Fitting a Minibinder to a Bacterial Peroxiredoxin

A protein surface that mixes oily and charged groups sets a binder two tasks: covering the nonpolar side chains, and leaving the neighboring charges either paired or in water. The site on this bacterial peroxiredoxin was such a surface, with phenylalanines, alanines and a methionine on its helices and with aspartates and lysines close by. The structures and binding outcomes described here were predicted by computation, and none came from an assay.

The target sequence was: MANKLFMMLQNTTPSNPHALGAPFFQAAAAATMDYEVEVVLTADAGLLMKKGVAENLRVKEGSPKSVYDFIKDAYDAGVVFKVCTPALELNNFTKDDLIEECSGVVGGAYVVEMVMDDDVKTLSY

The starting binder, 68 residues long, was: SRRELYRELQRDSTYEQQVLIMEAGALLKKLDNEDERAAILREMVEANRAGDLARQERLIERLRRLQQ

This is the structural model for those sequences.
């Protein structure tokens, strides 16, 4: 029986604010239900893990909570966040630019290993 | 169970309710007292079913104070 949710975000990007809620809501919900939850951000979605980005993004104009507030809430519920190496390179930032909620950087082989693991369920945004 | 209560909490939620529910979930994970956690979670389910955002906000504020 699978006990881990692996979520890959590649189209959850700053350029589409309305898409920035559900992945974090669902990741946090799973973590609160005591599933192990890991979110890997790649491509332009990786910008959400760069300092200064998510705190200036809102799903709805005028909302009191930013996307960074959603990331913090998911993190506090137990969600693990990581970014892919290409996201850093393509968007010209480094590990030192990552928010504290991001625990590290992974490569493509890591993603394939998670997707191929029978004990892991995957979801992609 | 907590999983069943949280599943019920997520049913038929509006965007505004999901924002509150996400914060509540994070705060509830930090609460050590299991009986208190369960009681607050049940109240959140009731408030969510009633669409009572103000009650949900008061429950979250109560949770924030418990984290101090």
């Amino acid at each position: 029986m699978a006990n881990k949710l692996f979520m890959m975000l590649q189209n959850t990007t700053p350029s589409n604010p309305h898409a920035l809620g559900a992945p974090f809501f669902q990741a946090a919900a799973a973590a609160t239900m005591d599933y192990e939850v890991e979110v890997v951000l790649t491509a332009d979605a990786g910008l959400l893990m760069k300092k200064g980005v998510a705190e200036n993004l809102r799903v709805k104009e005028g909302s009191p909570k930013s996307v960074y507030d959603f990331i913090k809430d998911a993190y506090d519920a137990g969600v693990v966040f990581k970014v892919c190496t290409p996201a850093l390179e393509l968007n010209n930032f480094t590990k030192d630019d990552l928010i504290e909620e991001c625990s590290g950087v992974v490569g493509g082989a890591y993603v394939v290993e998670m997707v191929m693991d029978d004990d892991v369920k995957t979801l992609s945004y | 169970s907590r999983r069943e209560l949280y599943r019920e909490l997520q049913r038929d939620s509006t965007y505004e309710q999901q924002v509150l529910i996400m914060e509540a979930g994070a705060l509830l994970k930090k609460l050590d007292n299991e009986d208190e956690r369960a009681a607050i979670l049940r109240e959140m389910v009731e408030a969510n079913r009633a669409g009572d955002l103000a009650r949900q906000e008061r429950l979250i504020e109560r949770l924030r104070r418990l984290q101090q």

The binder met the target with its first two helices. Helix 1 lay against the target's T32 to Y35. Helix 2 crossed the target's F25 and F70 and formed salt bridges with its D34, K60, K65 and D76. Each step made one or more swaps in the best design so far, called the incumbent, and was judged against it.

Step 1 changed Q to V at position 10, A to P at position 26 and E to R at position 57. The binder's Q10, in helix 1, had only grazed the target's A29, while A26, in helix 2, rested on the target's D73 and D76. E57, in helix 4, had no lasting contact. With these swaps, the binder was expected to bind more tightly, and all three were carried forward.

V10 now packed against the target's F25, and P26 added the target's A77 to its contacts, while R57 stayed clear of the interface. The binder's I21 reached F25 and its K29 reached the target's T32. In exchange, the binder's Y15 and V19 left F25, and its R3 lost a hydrogen bond to the target's Y35. New nonpolar packing may explain the gain, but no single swap could be credited.

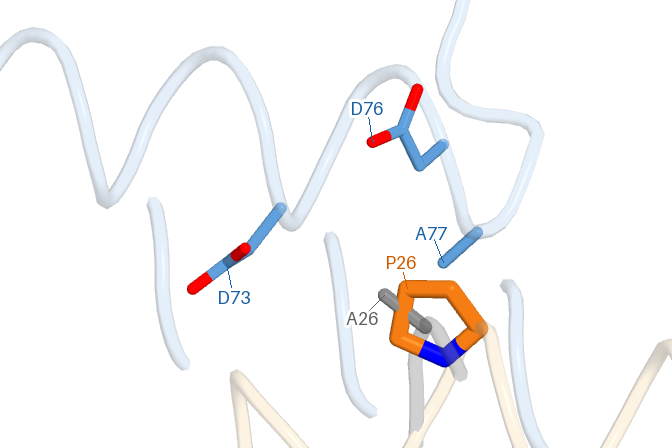
A to P at position 26 beside the target's D73, D76 and A77, with the old side chain in gray, the new one in orange and target residues in blue. Dashes in these pictures mark polar contacts in a single prediction; some don't hold up in repeat predictions, and the text doesn't count them.

Step 2 changed Q to E at position 18, M to F at position 22 and G to A at position 25, all in helix 2. Q18 had lain on the target's F25, M22 on its F24, F25, F70 and D73, and G25 had brushed its T32. If these swaps were introduced, binding was predicted to weaken greatly. The variant had no reliable placement on the target. A rigid ring may have fitted poorly where methionine could bend, though the new charge or the added methyl group could also have been responsible.

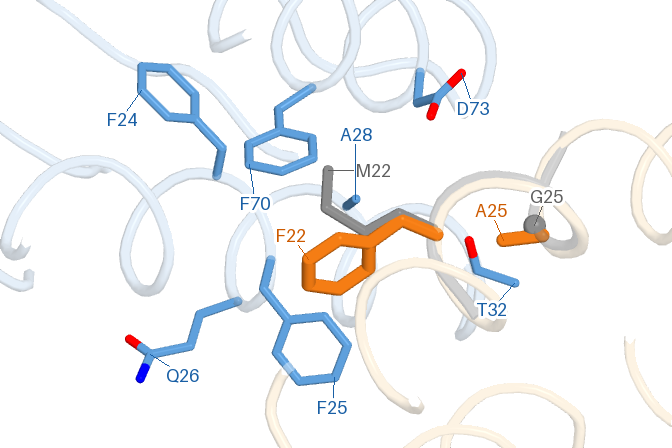
M to F at position 22 and G to A at position 25, overlaid on the earlier pose near the target's F24, F25, T32 and F70.

Step 3 changed D to R at position 32, a binder loop residue with no persistent target contact. This variant was predicted to bind about as tightly as the incumbent and was not kept. R32 also stayed out of the interface, which probably explains why reversing the charge mattered so little. Elsewhere, the binder's R2 gained a hydrogen bond to the backbone of the target's T32, without evident benefit.

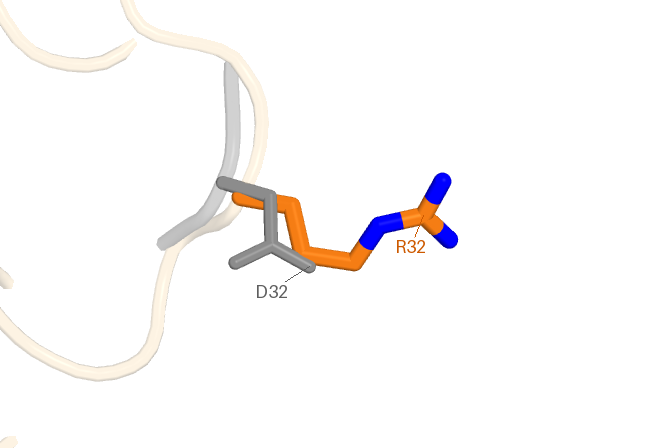
D to R at position 32, with no target residue near enough to draw.

Step 4 changed S to Q at position 13, in the loop between the first two helices, where the serine had just skimmed the target's F25. As far as predicted binding went, the swap was detrimental. Q13 packed on F25, so more contact did not make a better design. Holding a polar amide against the ring may have cost more in lost hydration than it returned.

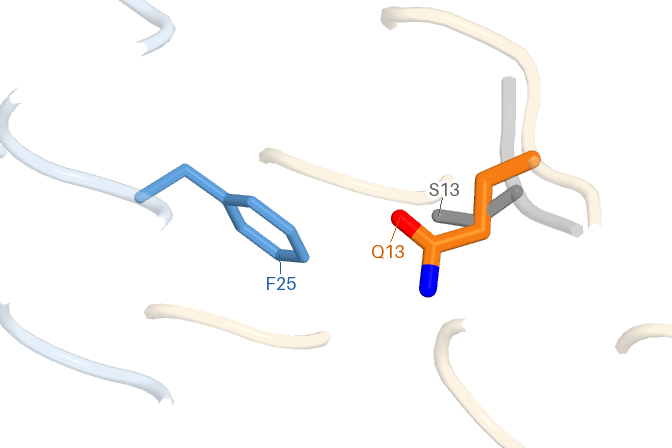
S to Q at position 13 beside the target's F25.

Step 5 changed Y to K at position 6, S to A at position 13 and I to L at position 21. Y6, in helix 1, had covered the target's A29, T32 and M33. I21, in helix 2, had leaned on the target's F25, which S13 lightly touched. Next to the incumbent, the variant was computed to bind far worse, and no dependable complex emerged. A lysine charge on a largely nonpolar patch was a plausible cause, but its effect could not be separated from the other swaps.

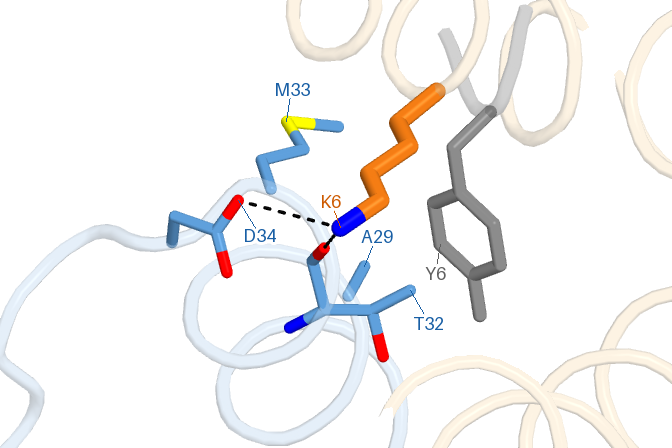
Y to K at position 6 near the target's A29, T32, M33 and D34.

Step 6 changed V to H at position 19, where the helix 2 valine had sat against the target's K65 and F70. With histidine there, the binder was expected to bind less tightly. Its position on the target was uncertain, so new contacts could not be assigned. A larger, polar ring may have been a poor match for the space between a phenyl group and a lysine chain.

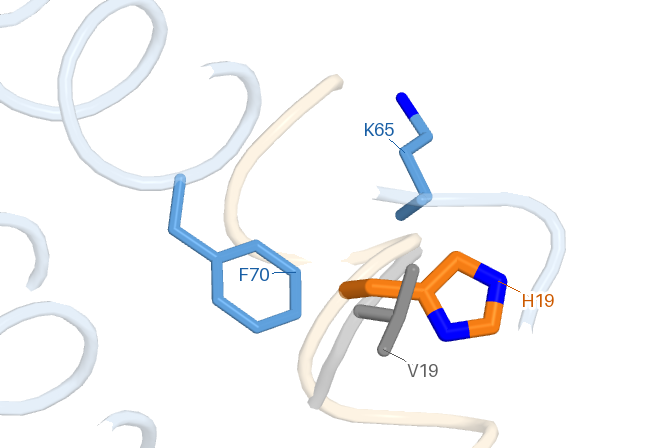
V to H at position 19 beside the target's K65 and F70.

Step 7 changed Y to V at position 6, replacing the ring that lay over the target's A29, T32 and M33. If valine was introduced, binding was predicted to improve, and this variant became the incumbent. V6 kept T32 and M33 but gave up A29, while the binder's K29 gained packing on the target's A31. A compact nonpolar side chain may have let the helices settle more comfortably against the target.

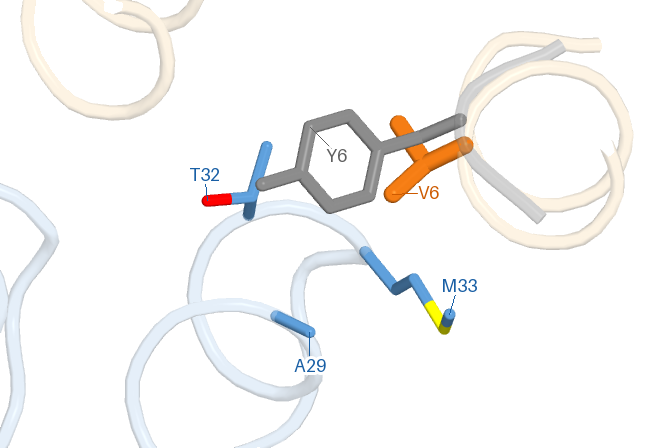
Y to V at position 6 beside the target's A29, T32 and M33.

Step 8 changed R to Y at position 2, near the start of helix 1, where the arginine had formed a salt bridge with the target's D34. The tyrosine variant was predicted to bind more tightly than the incumbent and took its place. Y2 packed on the target's T32 and hydrogen-bonded to its backbone. Exposed salt bridges often contribute little because water competes for both charges, so a ring offering both packing and a hydrogen bond may have been the better trade.

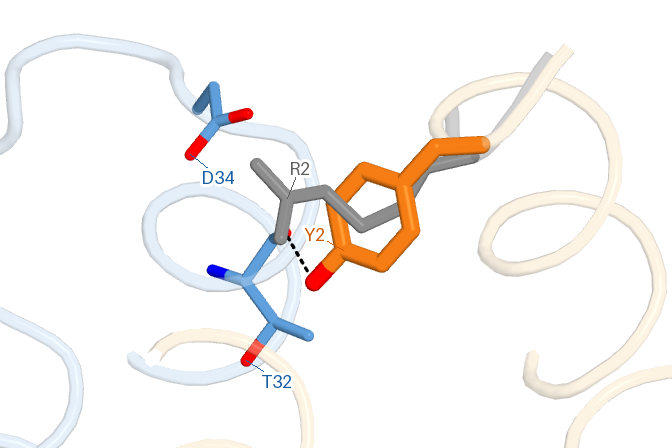
R to Y at position 2 near the target's T32 and D34.

Step 9 changed S to A at position 13, M to R at position 22 and P to D at position 26. S13 had grazed the target's F25, M22 had nestled among its F24, F25, A28, F70 and D73, and P26 had rested on its D76 and A77. For predicted binding, the combination was severely detrimental, leaving no credible pose. Arginine would have brought charge into an aromatic cluster, and aspartate would have faced the target's acidic D73 and D76. Either could have done harm, and the alanine was not cleared.

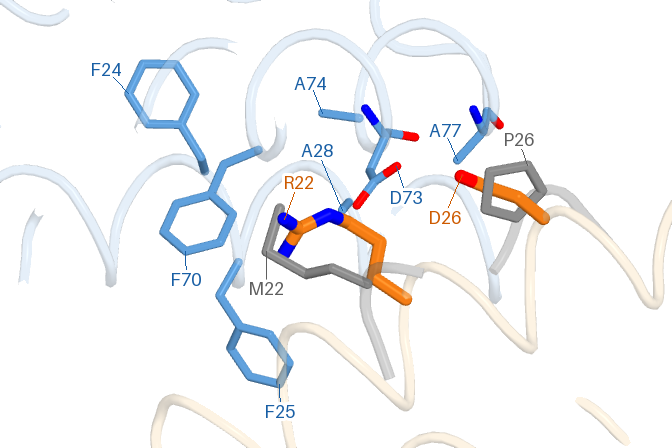
M to R at position 22 and P to D at position 26, overlaid on the earlier pose near the target's F24, F25, F70, D73 and A77.

Step 10 changed Y to F at position 15, A to E at position 39 and E to A at position 46. Y15, in helix 2, had packed against the target's V59 and K60, while the other two sat in helix 3 without sustained target contact. Next to the incumbent, the variant was modelled as binding about equally well, and it was set aside. F15 kept the old contacts and added the target's F70. The helix 3 positions remained out of contact.

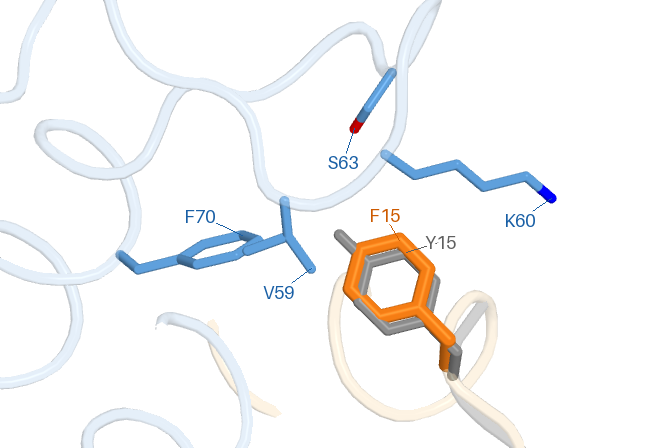
Y to F at position 15 among the target's V59, K60, S63 and F70.

Step 11 changed Y to F at position 15 alone, removing the hydroxyl from the ring that lay on the target's V59 and K60. With this swap, the binder was expected to bind about as tightly, so tyrosine stayed. F15 again reached the target's F70 as well. The hydroxyl appeared dispensable, and the extra contact brought no clear reward.

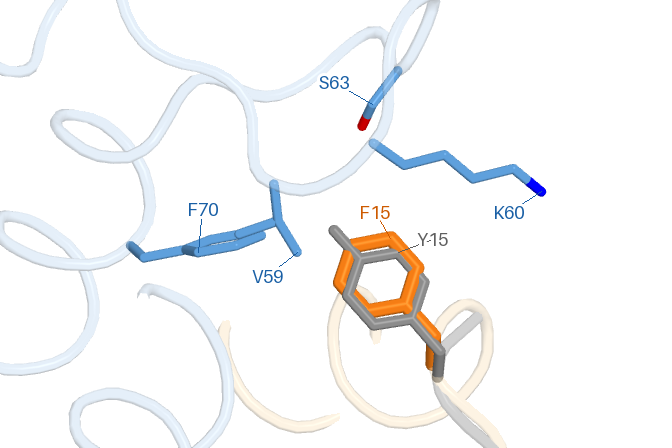
Y to F at position 15 as a single swap, beside the target's V59, K60, S63 and F70.

Step 12 changed E to D at position 16, D to R at position 32 and R to A at position 58. E16, in helix 2, had paired with the target's K60, whereas the loop residue D32 and helix 4's R58 had no regular partner on the target. If these swaps were made, binding was predicted to stay about the same, and none was adopted. D16 preserved the salt bridge and the other two remained outside the interface, so the contact chemistry was largely unchanged.

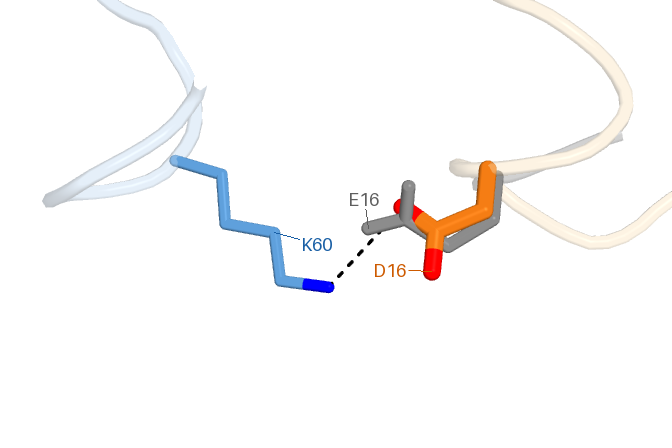
E to D at position 16 beside the target's K60.

Step 13 again changed D to R at position 32, in the loop away from the interface, this time in a binder carrying Y2 and V6. The variant was computed to bind about as tightly as the incumbent, which was retained. R32 found no stable target partner, consistent with its earlier lack of effect.

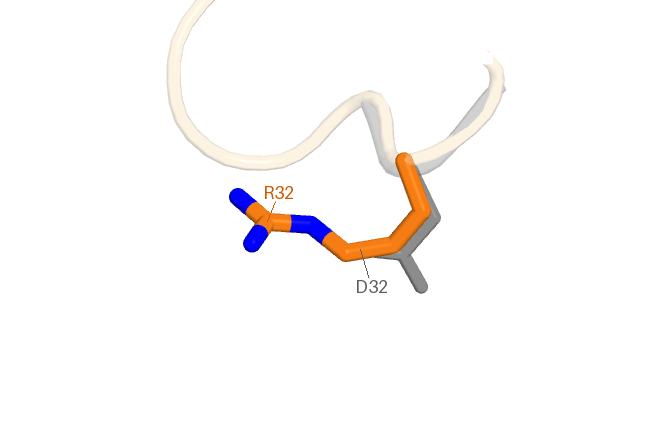
D to R at position 32, too far from the target for any of its residues to be drawn.

Step 14 changed E to D at position 16 alone, shortening the acid that paired with the target's K60. As far as predicted binding went, the swap was neutral, and glutamate stayed. D16 still formed the salt bridge, perhaps because the long, flexible lysine could meet an acid of either length.

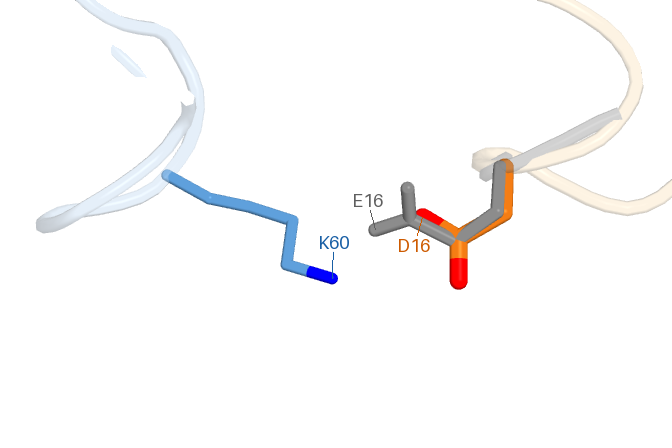
E to D at position 16 as a single swap, beside the target's K60.

Step 15 changed Q to F at position 18, where the helix 2 glutamine had lain against the target's F25. Next to the incumbent, the variant was predicted to bind worse. F18 packed on F25, the binder's Y15 joined it, and its E23 gained packing on the target's K65. However, the binder's V10 and I21 lost F25, and its E16 lost the salt bridge to the target's K60. The new ring seemed to displace useful neighbors from an already occupied surface.

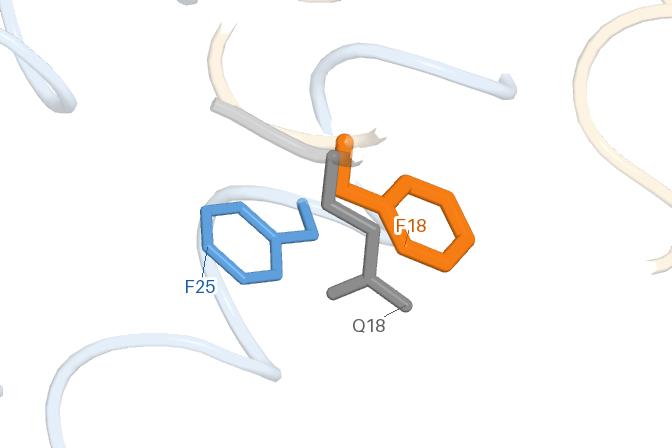
Q to F at position 18 beside the target's F25.

Step 16 changed R to A at position 37, a helix 3 residue that had no enduring contact with the target. With alanine there, the binder was expected to bind less tightly. A37 made no such contact either, so the interface did not explain the loss. The arginine may have helped support the binder's own fold.

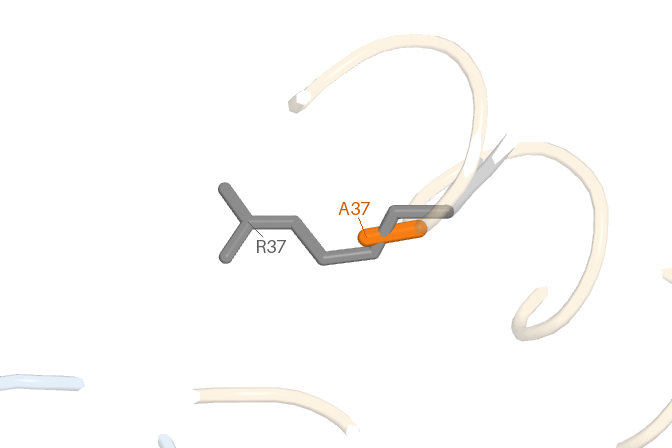
R to A at position 37, with no target residue near enough to draw.

Step 17 changed M to L at position 22, E to K at position 23 and G to R at position 25, all in helix 2. M22 had lodged among the target's F24, F25, A28, F70 and D73, E23 had paired with its K65, and G25 had brushed its T32. If these swaps were introduced, binding was predicted to weaken sharply. No trustworthy arrangement of the complex was found. Likely contributors included a branched side chain replacing methionine, a positive charge facing K65 and a bulky arginine where glycine had sat close to the target.

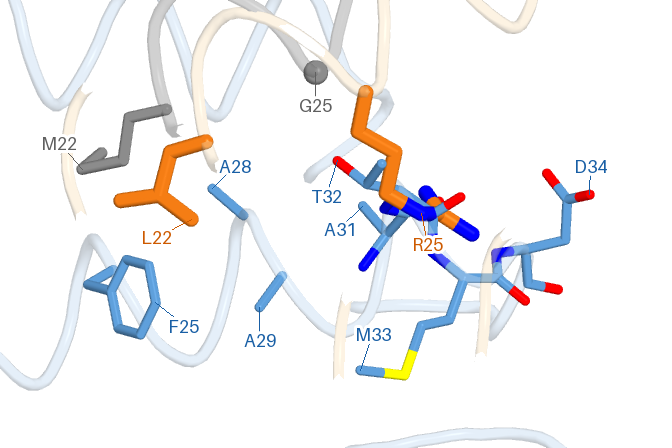
M to L at position 22 and G to R at position 25, overlaid on the earlier pose near the target's F25, A28, A31 and T32.

Step 18 changed M to Q at position 22 alone, replacing the side chain that spanned the target's F24, F25, A28, F70 and D73. The glutamine variant was predicted to bind less tightly than the incumbent. Q22 kept F25 and F70 but lost F24, A28 and D73. Glutamine resembles methionine in length and flexibility, so its polar amide was the likely mismatch in this mostly nonpolar recess.

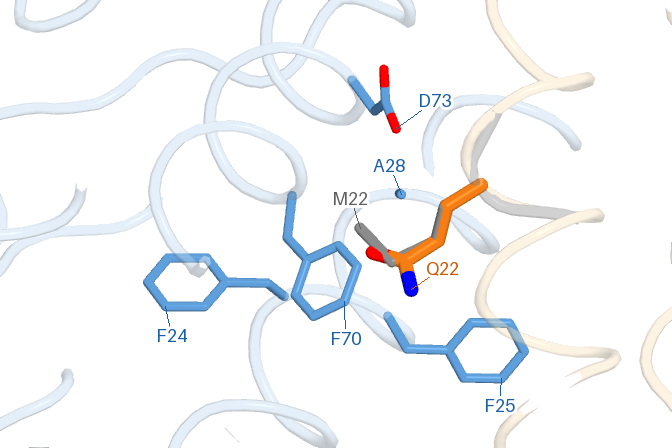
M to Q at position 22 among the target's F24, F25, A28, F70 and D73.

The best design overall was the incumbent from step 8, which carried Y2, V6, V10, P26 and R57. It was predicted to bind far better than the starting binder, with a confidently modelled interface.

Its sequence was: SYRELVRELVRDSTYEQQVLIMEAGPLLKKLDNEDERAAILREMVEANRAGDLARQRRLIERLRRLQQ

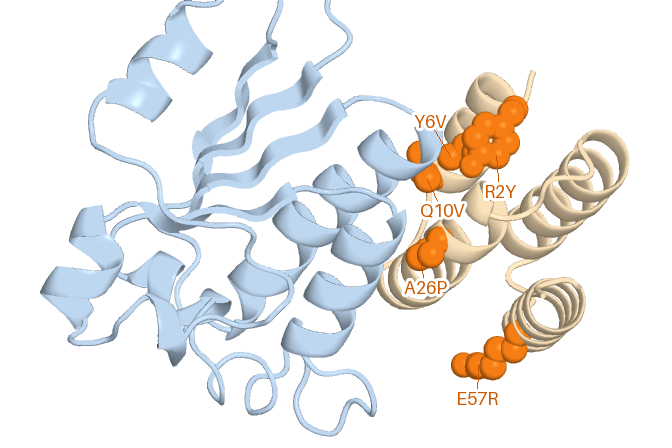
The final complex, with the target in pale blue, the binder in pale orange and side chains that differ from the start as orange spheres.

The predictions favored a binder that covered the target's aromatic patch with modestly sized, mostly nonpolar side chains. The binder's M22 sat at the center, against the target's F24, F25 and F70, and every variant that replaced it fared worse, although only glutamine was tried alone. The binder's V10, Q18 and I21 shared F25, and its V19 lay against the target's K65 and F70. Along the target's T32 and M33, the predictions preferred tyrosine at binder position 2 and valine at position 6. Proline at position 26 lay on the target's D76 and A77, though its benefit was never isolated.

Polar contacts surrounded this center. Binder position 16 accepted either acid opposite the target's K60, and position 15 accepted either tyrosine or phenylalanine beside it. The binder's E23 paired with the target's K65, its R3 hydrogen-bonded to the backbone of the target's M33, and its K29 bridged to the target's D34 while bonding to the backbone of A31 and A77. None of these three was tested alone.

The predictions argued against glutamine at binder positions 13 and 22, phenylalanine at 18, histidine at 19 and alanine at 37, even though that position lay off the interface. Less certainly, because the evidence came from combined swaps, they also discouraged placing charges on the nonpolar patches, setting like charges face to face, and enlarging the binder's G25.